# A nanobody against a Gossypium stocksii TF-B3 protein

A glutamate, set in a loop between a strand and a helix, marks the binding site on the target, a TF-B3 domain-containing protein from Gossypium stocksii. Every structure and effect here is computed, by comparing predicted interfaces, and none is measured.

Target: MAPFSKILEPTDLRELTITCRSEPFPDAANCGHLKVIDDRRVSWDFEYRVKNKTKRVLSGTDWGKFITTNKVQAGHKVTIERLSQTEYKIEVSRT

Starting nanobody: QVQLVESGGGLVQPGGSLRLSCAASGFTFSDYNMNWYRQVPGQGLEWVTSIIVSGETYYADSVKGRFTVSRDNPKSTVSLQMNSLKPEDTGVYYCMAQSEDDPNDYHWGQGTQVTVSS

The two are predicted to dock like this:
Amino acid sequence: MAPFSKILEPTDLRELTITCRSEPFPDAANCGHLKVIDDRRVSWDFEYRVKNKTKRVLSGTDWGKFITTNKVQAGHKVTIERLSQTEYKIEVSRT
Amino acid sequence: QVQLVESGGGLVQPGGSLRLSCAASGFTFSDYNMNWYRQVPGQGLEWVTSIIVSGETYYADSVKGRFTVSRDNPKSTVSLQMNSLKPEDTGVYYCMAQSEDDPNDYHWGQGTQVTVSS
């Protein structure tokens, strides 16, 4: 039940780096895709990958589209929460 | 225990220059990405520039070509050279450190005022 939160750095706008092994993300070593719903109830398909055995990232075409569509910038805070076995929610707040 | 102390702010005329400095203590400076933010009156906090652990630098579009960020890991300092200053650069500038390993491990400085006015 612990959501992931991060104050975004410039590199996250292209590829979100997740350095925590903690929930809510899958512990699987394989690449996959997460179904992620935003505050406007738009569904996104983010690529989820494990890099260098200890680093997880969210990326892909939909990550880029999410960033541009929602005018996300460095310094904004992202929060990602698991809703079910297969579905996630993403929120972005300006601080 | 953790401390970030900004300095170098002040009053400067448009077109002038200032150099800000941020002295860090209480953590392993070389493991953190270092950031400058500014608070413009009546607006939210705005990201200005970053210098990450590799030394690679990033700038907001509004400051590219005018501002230069650098870090000195042995001295645990990050600096911001601000040239060709404009009235819209006026604000309180904050140094911020964020861990590469834990995004919830971040620290803010107290800020230094920069005023660009004729």
């Amino acid at each position: 039940m612990a959501p992931f939160s991060k104050i975004l750095e410039p590199t996250d706008l292209r590829e979100l780096t997740i350095t925590c092994r903690s929930e809510p993300f899958p512990d699987a070593a394989n690449c996959g895709h997460l179904k992620v719903i935003d505050d406007r109830r738009v569904s996104w398909d983010f690529e989820y990958r494990v890099k260098n055995k200890t680093k997880r990232v969210l990326s892909g075409t939909d990550w880029g589209k999410f960033i541009t569509t929602n005018k996300v910038q460095a310094g904004h805070k992202v929060t990602i929460e698991r809703l079910s076995q297969t579905e996630y929610k993403i929120e972005v707040s300006r601080t | 225990q953790v401390q970030l102390v900004e300095s170098g702010g002040g009053l400067v005329q448009p077109g002038g220059s200032l150099r800000l400095s941020c002295a860090a203590s209480g953590f392993t400076f070389s493991d953190y990405n270092m950031n400058w933010y500014r608070q413009v009156p009546g607006q939210g906090l705005e990201w200005v520039t970053s210098i990450i652990v590799s030394g690679e630098t990033y700038y907001a579009d509004s400051v590219k070509g005018r501002f230069t960020v650098s870090r000195d890991n042995p001295k645990s300092t990050v600096s911001l050279q601000m040239n060709s200053l404009k009235p819209e650069d006026t604000g309180v500038y904050y140094c911020m450190a964020q861990s590469e390993d834990d995004p919830n491990d971040y620290h803010w400085g107290q800020g230094t005022q920069v005023t660009v006015s004729s």

Numbering is sequential along each chain, and residues belong to the binder unless marked as the target's. At the start, N33 hydrogen-bonds to target E9, while W47, S50 and Y58 surround target P10. CDR3 reaches target F4, K6, I7 and T19. Each design is built on the baseline, the best design so far.

## 1. N33Y and D102S

After N33Y and D102S, predicted affinity is far lower. In CDR1, N33 bonds to target E9, whereas D102 in CDR3 only grazes target T19. The variant cannot be placed reliably. Tyrosine may be too bulky to replace the small amide, though neither swap is tested alone.

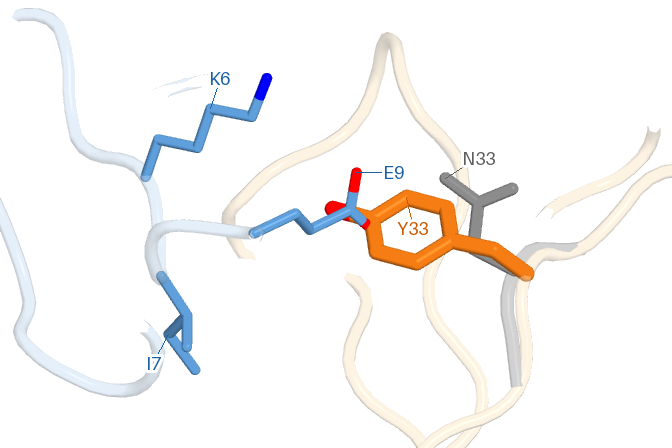
N33Y overlaid on the earlier pose near target K6, I7 and E9, with the old side chain gray, the new one orange and target residues blue. These views use one predicted model apiece and draw its polar contacts as dashes; some don't hold up in repeat predictions, and the text doesn't count them.

## 2. Y58F and Q98H

With Y58F and Q98H in place, predicted binding is stronger than the baseline's. In CDR2, F58 keeps tyrosine's contacts with target P10 and T11, so the hydroxyl looks dispensable. In CDR3, H98 trades glutamine's hydrogen bond to the target I7 backbone for one to target E9, and also lies against target K6.

Elsewhere, D102 gains a salt bridge with target R21, and M96 eases away from target I7. Either swap could drive the gain, and both enter the baseline.

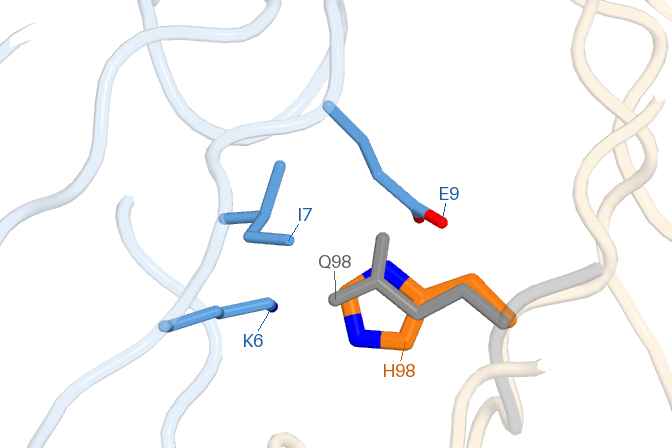
Q98H beside target K6, I7 and E9.

## 3. S50M and M96F

When S50M and M96F are introduced, the modelled complex is far weaker. S50 in CDR2 rests against target P10, and M96 in CDR3 skims target I7. Larger side chains may crowd this face, but no dependable structure emerges to show it.

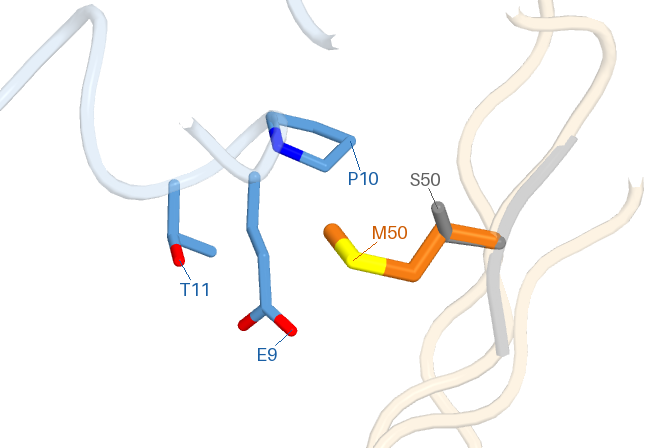
S50M overlaid on the earlier pose near target E9, P10 and T11.

## 4. N35K and D102S

The N35K, D102S variant is predicted to perform far worse than the baseline. N35 in CDR1 lightly touches target E9, so lysine might seem a good partner, yet the binder's placement becomes uncertain. Lysine may not fit, and serine cannot keep D102's salt bridge with target R21.

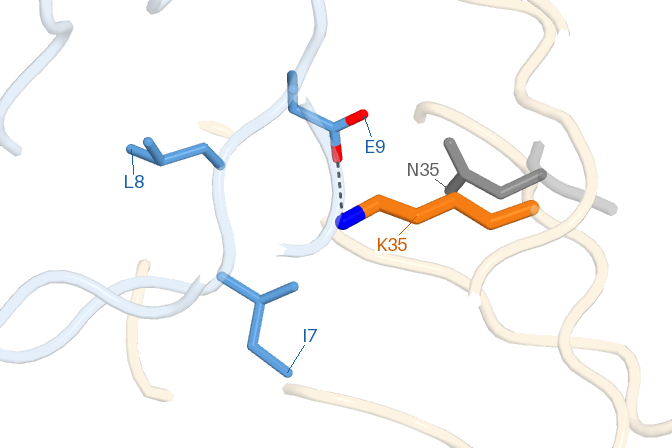
N35K beside target I7, L8 and E9.

## 5. N35H, H98M and D101Q

The design carrying N35H, H98M and D101Q is a far weaker predicted binder. H35 gains a hydrogen bond to target E9, but M98 loses histidine's bond to that residue and its contact with target K6. Q101 only brushes target T19 and C20. The binder shifts, and D102 loses its bridge to target R21. Together these losses apparently outweigh the new bond.

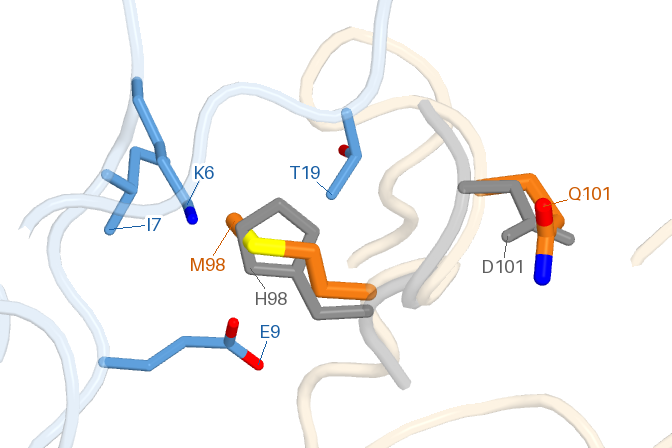
H98M and D101Q with target K6, I7, E9 and T19.

## 6. F58K and E100F

With F58K and E100F, the binder is expected to bind far less tightly. Replacing E100 in CDR3 removes a negative charge near target E9, but F58K takes away the ring covering target P10 and T11. That loss may dominate, although the new contacts are unresolved.

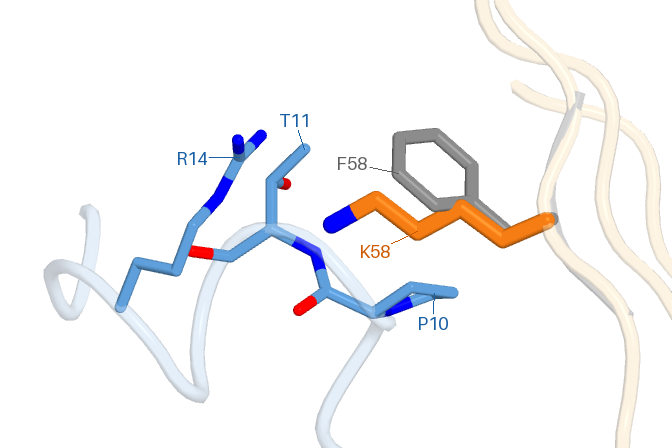
F58K overlaid on the earlier pose near target P10, T11 and R14.

## 7. S50F and N104L

After S50F and N104L, computed affinity falls sharply. N104 in CDR3 hardly meets target S5, while S50 sits directly against target P10. Crowding by phenylalanine is plausible, but there is no trustworthy pose to inspect.

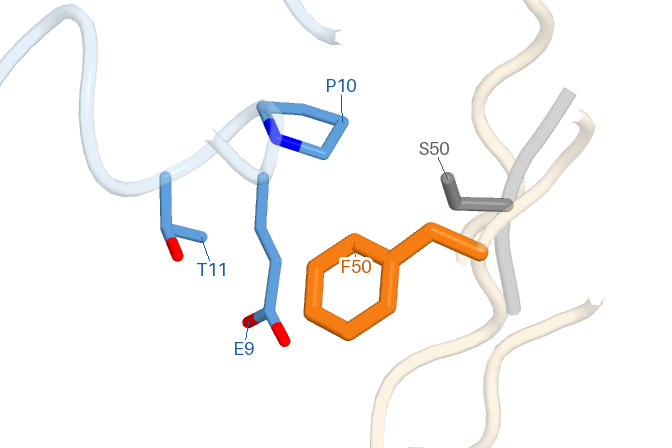
S50F beside target E9, P10 and T11.

## 8. S50L and H98Q

With S50L and H98Q in place, predicted binding is far weaker. L50 contacts target E9 as well as P10, and M96 settles back against target I7. Q98 recovers its bond to the target I7 backbone but gives up histidine's contacts with target K6 and E9. The added nonpolar contact does not appear to compensate.

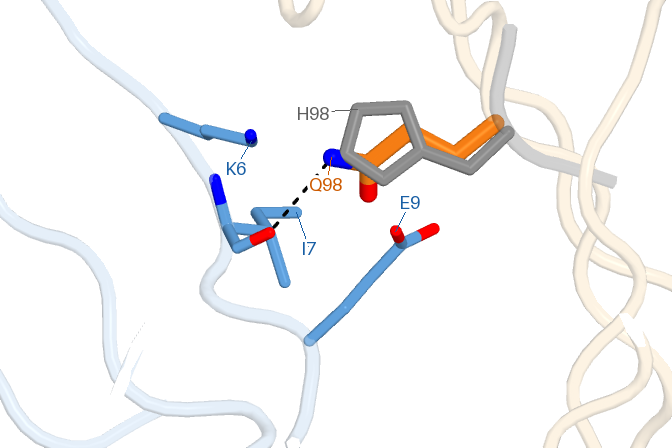
H98Q beside target K6, I7 and E9.

## 9. M96F, D101P and N104S

When M96F, D101P and N104S are introduced, the modelled complex is much weaker. The original residues only graze target I7, T19 and S5, respectively, and the variant finds no settled position, so contacts do not explain the drop. Proline might restrict the shape of CDR3.

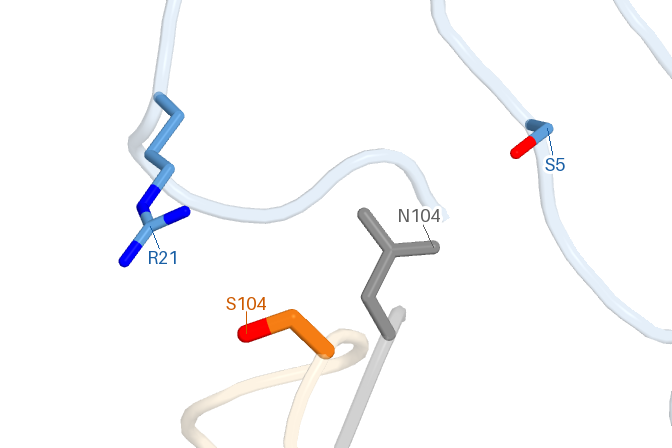
N104S overlaid on the earlier pose near target S5 and R21.

## 10. S50R, M96L and N104I

The S50R, M96L, N104I variant performs far worse in prediction. Its geometry is uncertain. Of the replaced residues, only S50 has a substantial contact, and a long, charged arginine probably fits poorly against target P10.

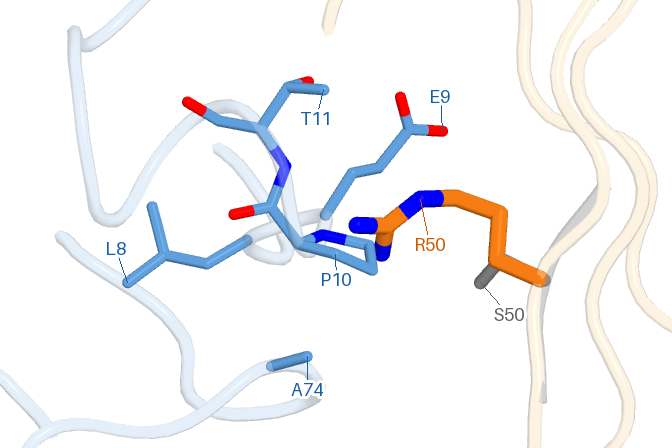
S50R overlaid on the earlier pose near target E9, P10 and A74.

## 11. E56Q, F58Y and H98Y

The design with E56Q, F58Y and H98Y is a much weaker predicted binder. E56 in CDR2 has no lasting target contact, and Y58 restores the starting residue. Suspicion therefore falls on Y98, which may be too long to meet target E9 as histidine does, though no reliable pose confirms this.

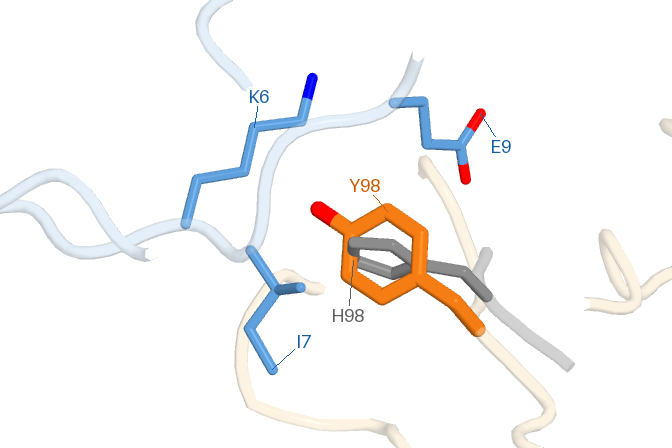
H98Y beside target K6, I7 and E9.

## 12. D101S, P103N and Y106I

With D101S, P103N and Y106I, the binder is expected to bind more tightly. P103 lies against target F4, K6 and T19. N103 instead contacts target K6, I18 and T19, and hydrogen-bonds with both the backbone and side chain of that threonine. Unlike proline, asparagine offers a backbone NH and a polar side chain, which suit this end of a target strand.

S101 still skims target T19, and I106 keeps tyrosine's contact with target I7. D102 exchanges its bridge to target R21 for a backbone hydrogen bond to target T19. The new network likely explains the gain, though no swap is isolated. All three enter the baseline.

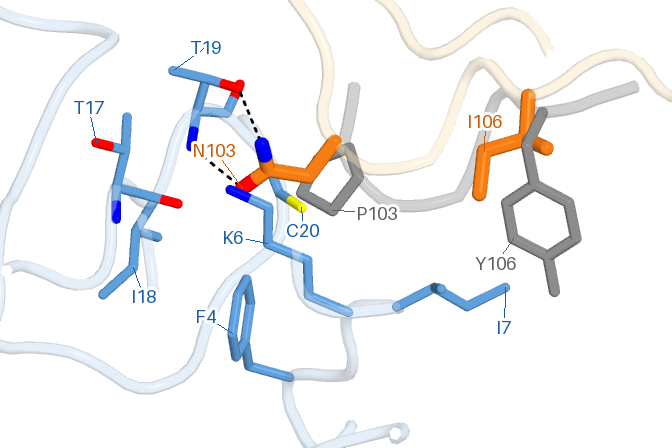
P103N and Y106I with target F4, K6, I7, I18 and T19.

## 13. N33A and D102W

After N33A and D102W, predicted affinity is far lower. Alanine cannot supply N33's hydrogen bond to target E9, and tryptophan may disturb the backbone that meets target T19. Both ideas rest on the old contacts, since the variant cannot be positioned with confidence.

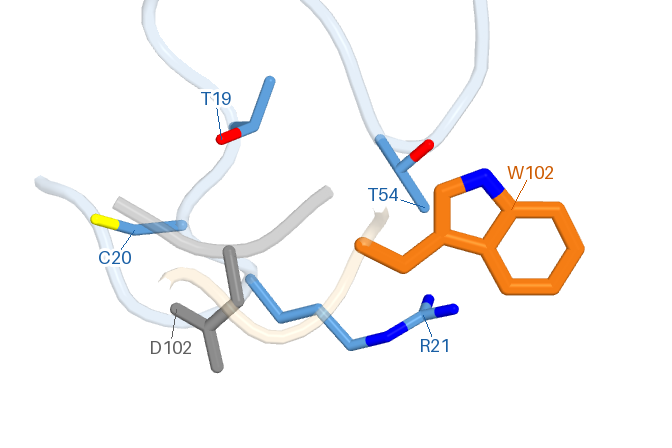
D102W overlaid on the earlier pose near target T19, C20, R21 and T54.

## 14. S50Y and F58Y

With S50Y and F58Y in place, computed binding is much weaker. Both positions face target P10 in the baseline, and the new arrangement is unclear. Tyrosine fits at 58 in the starting design, so bulk at 50 is the likelier problem.

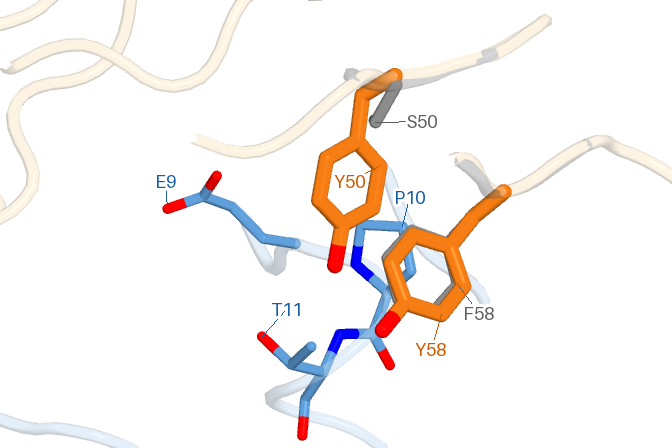
F58Y and S50Y overlaid on the earlier pose near target E9, P10 and T11.

## 15. S101D and N103D

When S101D and N103D are introduced, the modelled complex is about as tight as before. D103, similar in shape to asparagine, preserves the hydrogen bonds to target T19, touches target F4 and forms a salt bridge with target K6. Position 101 stays peripheral. The cost of stripping water from the charges may offset the new bridge. The baseline stands.

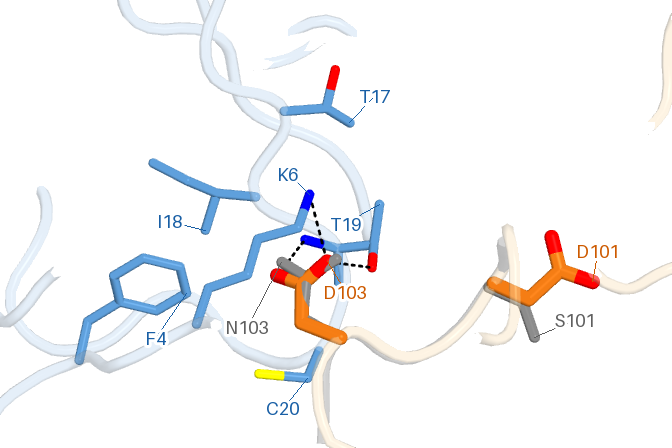
N103D and S101D with target F4, K6, I18 and T19.

## 16. N33S, N35D and S101N

The N33S, N35D, S101N variant is predicted to perform far worse. No convincing pose results, but serine may fall short of target E9, while D35 would put a like charge nearby. S101 has only a glancing contact with target T19 to lose.

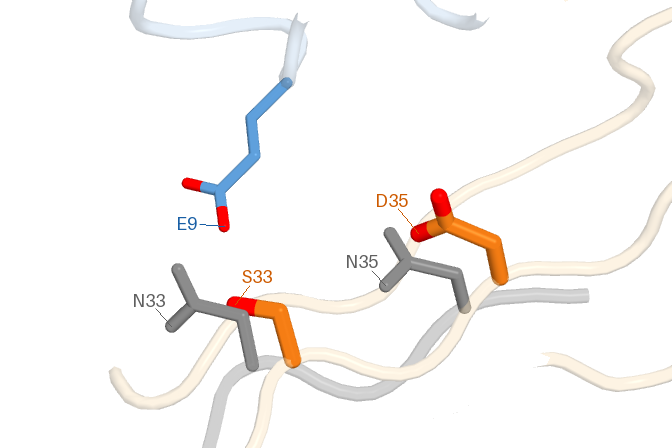
N33S and N35D beside target E9.

## 17. S101G, D102E and N104R

The design with S101G, D102E and N104R is a far weaker predicted binder. In the baseline, the D102 backbone bonds to target T19, while S101 and N104 make only faint contacts. The swaps flank N103 and may unsettle its hydrogen bonds, but the structure is too uncertain to tell.

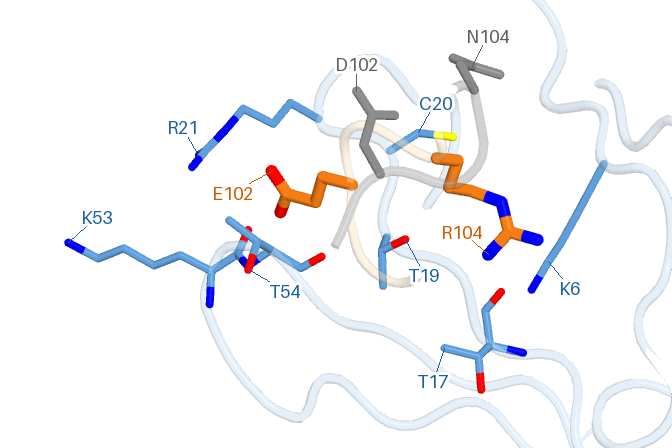
N104R and D102E overlaid on the earlier pose near target K6, T19, C20 and R21.

## 18. N33K, D102N and N103Y

With N33K, D102N and N103Y, the binder is expected to bind far less tightly. The compact amides that bond to target E9 and T19 both give way to larger groups, and no clear binding mode remains. Fit may matter more here than lysine's complementary charge.

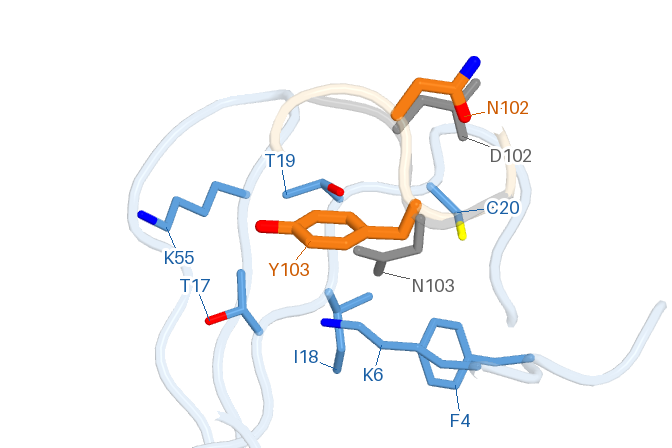
N103Y and D102N overlaid on the earlier pose near target F4, K6, I18 and T19.

## The final design

Design 12 is the best overall, carrying Y58F, Q98H, D101S, P103N and Y106I. Its interface is confidently modelled, and its predicted binding is far better than the starting nanobody's.

Final sequence: QVQLVESGGGLVQPGGSLRLSCAASGFTFSDYNMNWYRQVPGQGLEWVTSIIVSGETFYADSVKGRFTVSRDNPKSTVSLQMNSLKPEDTGVYYCMAHSESDNNDIHWGQGTQVTVSS

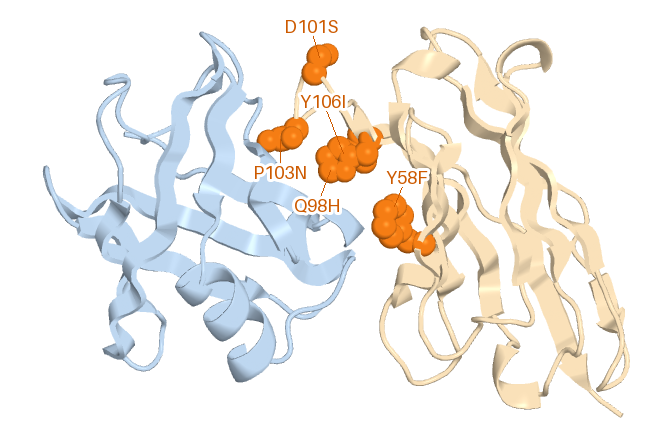
The final complex, with the target pale blue, the binder pale orange and side chains that differ from the start as orange spheres.

## What this target wants

Around target E9, the predictions favor compact polar residues: asparagine at 33 for hydrogen bonding, and histidine at 98, which in the final model lies against target K6 and E9 without its earlier hydrogen bond. Around target P10, they favor aromatic W47 and F58 beside a small serine at 50. At target T19, they favor asparagine or aspartate at 103, supported by the D102 backbone. Nonpolar I106 covers target I7, while framework Y37 meets target G75 and L45 bonds backbone to backbone with target T95.

The predictions argue against enlarging S50 or replacing N33, N35, D102 or H98. Every design that does so fares far worse, although always alongside other swaps. An added salt bridge is no guarantee of tighter predicted binding, and side-chain size and hydrogen-bond geometry appear to be better guides.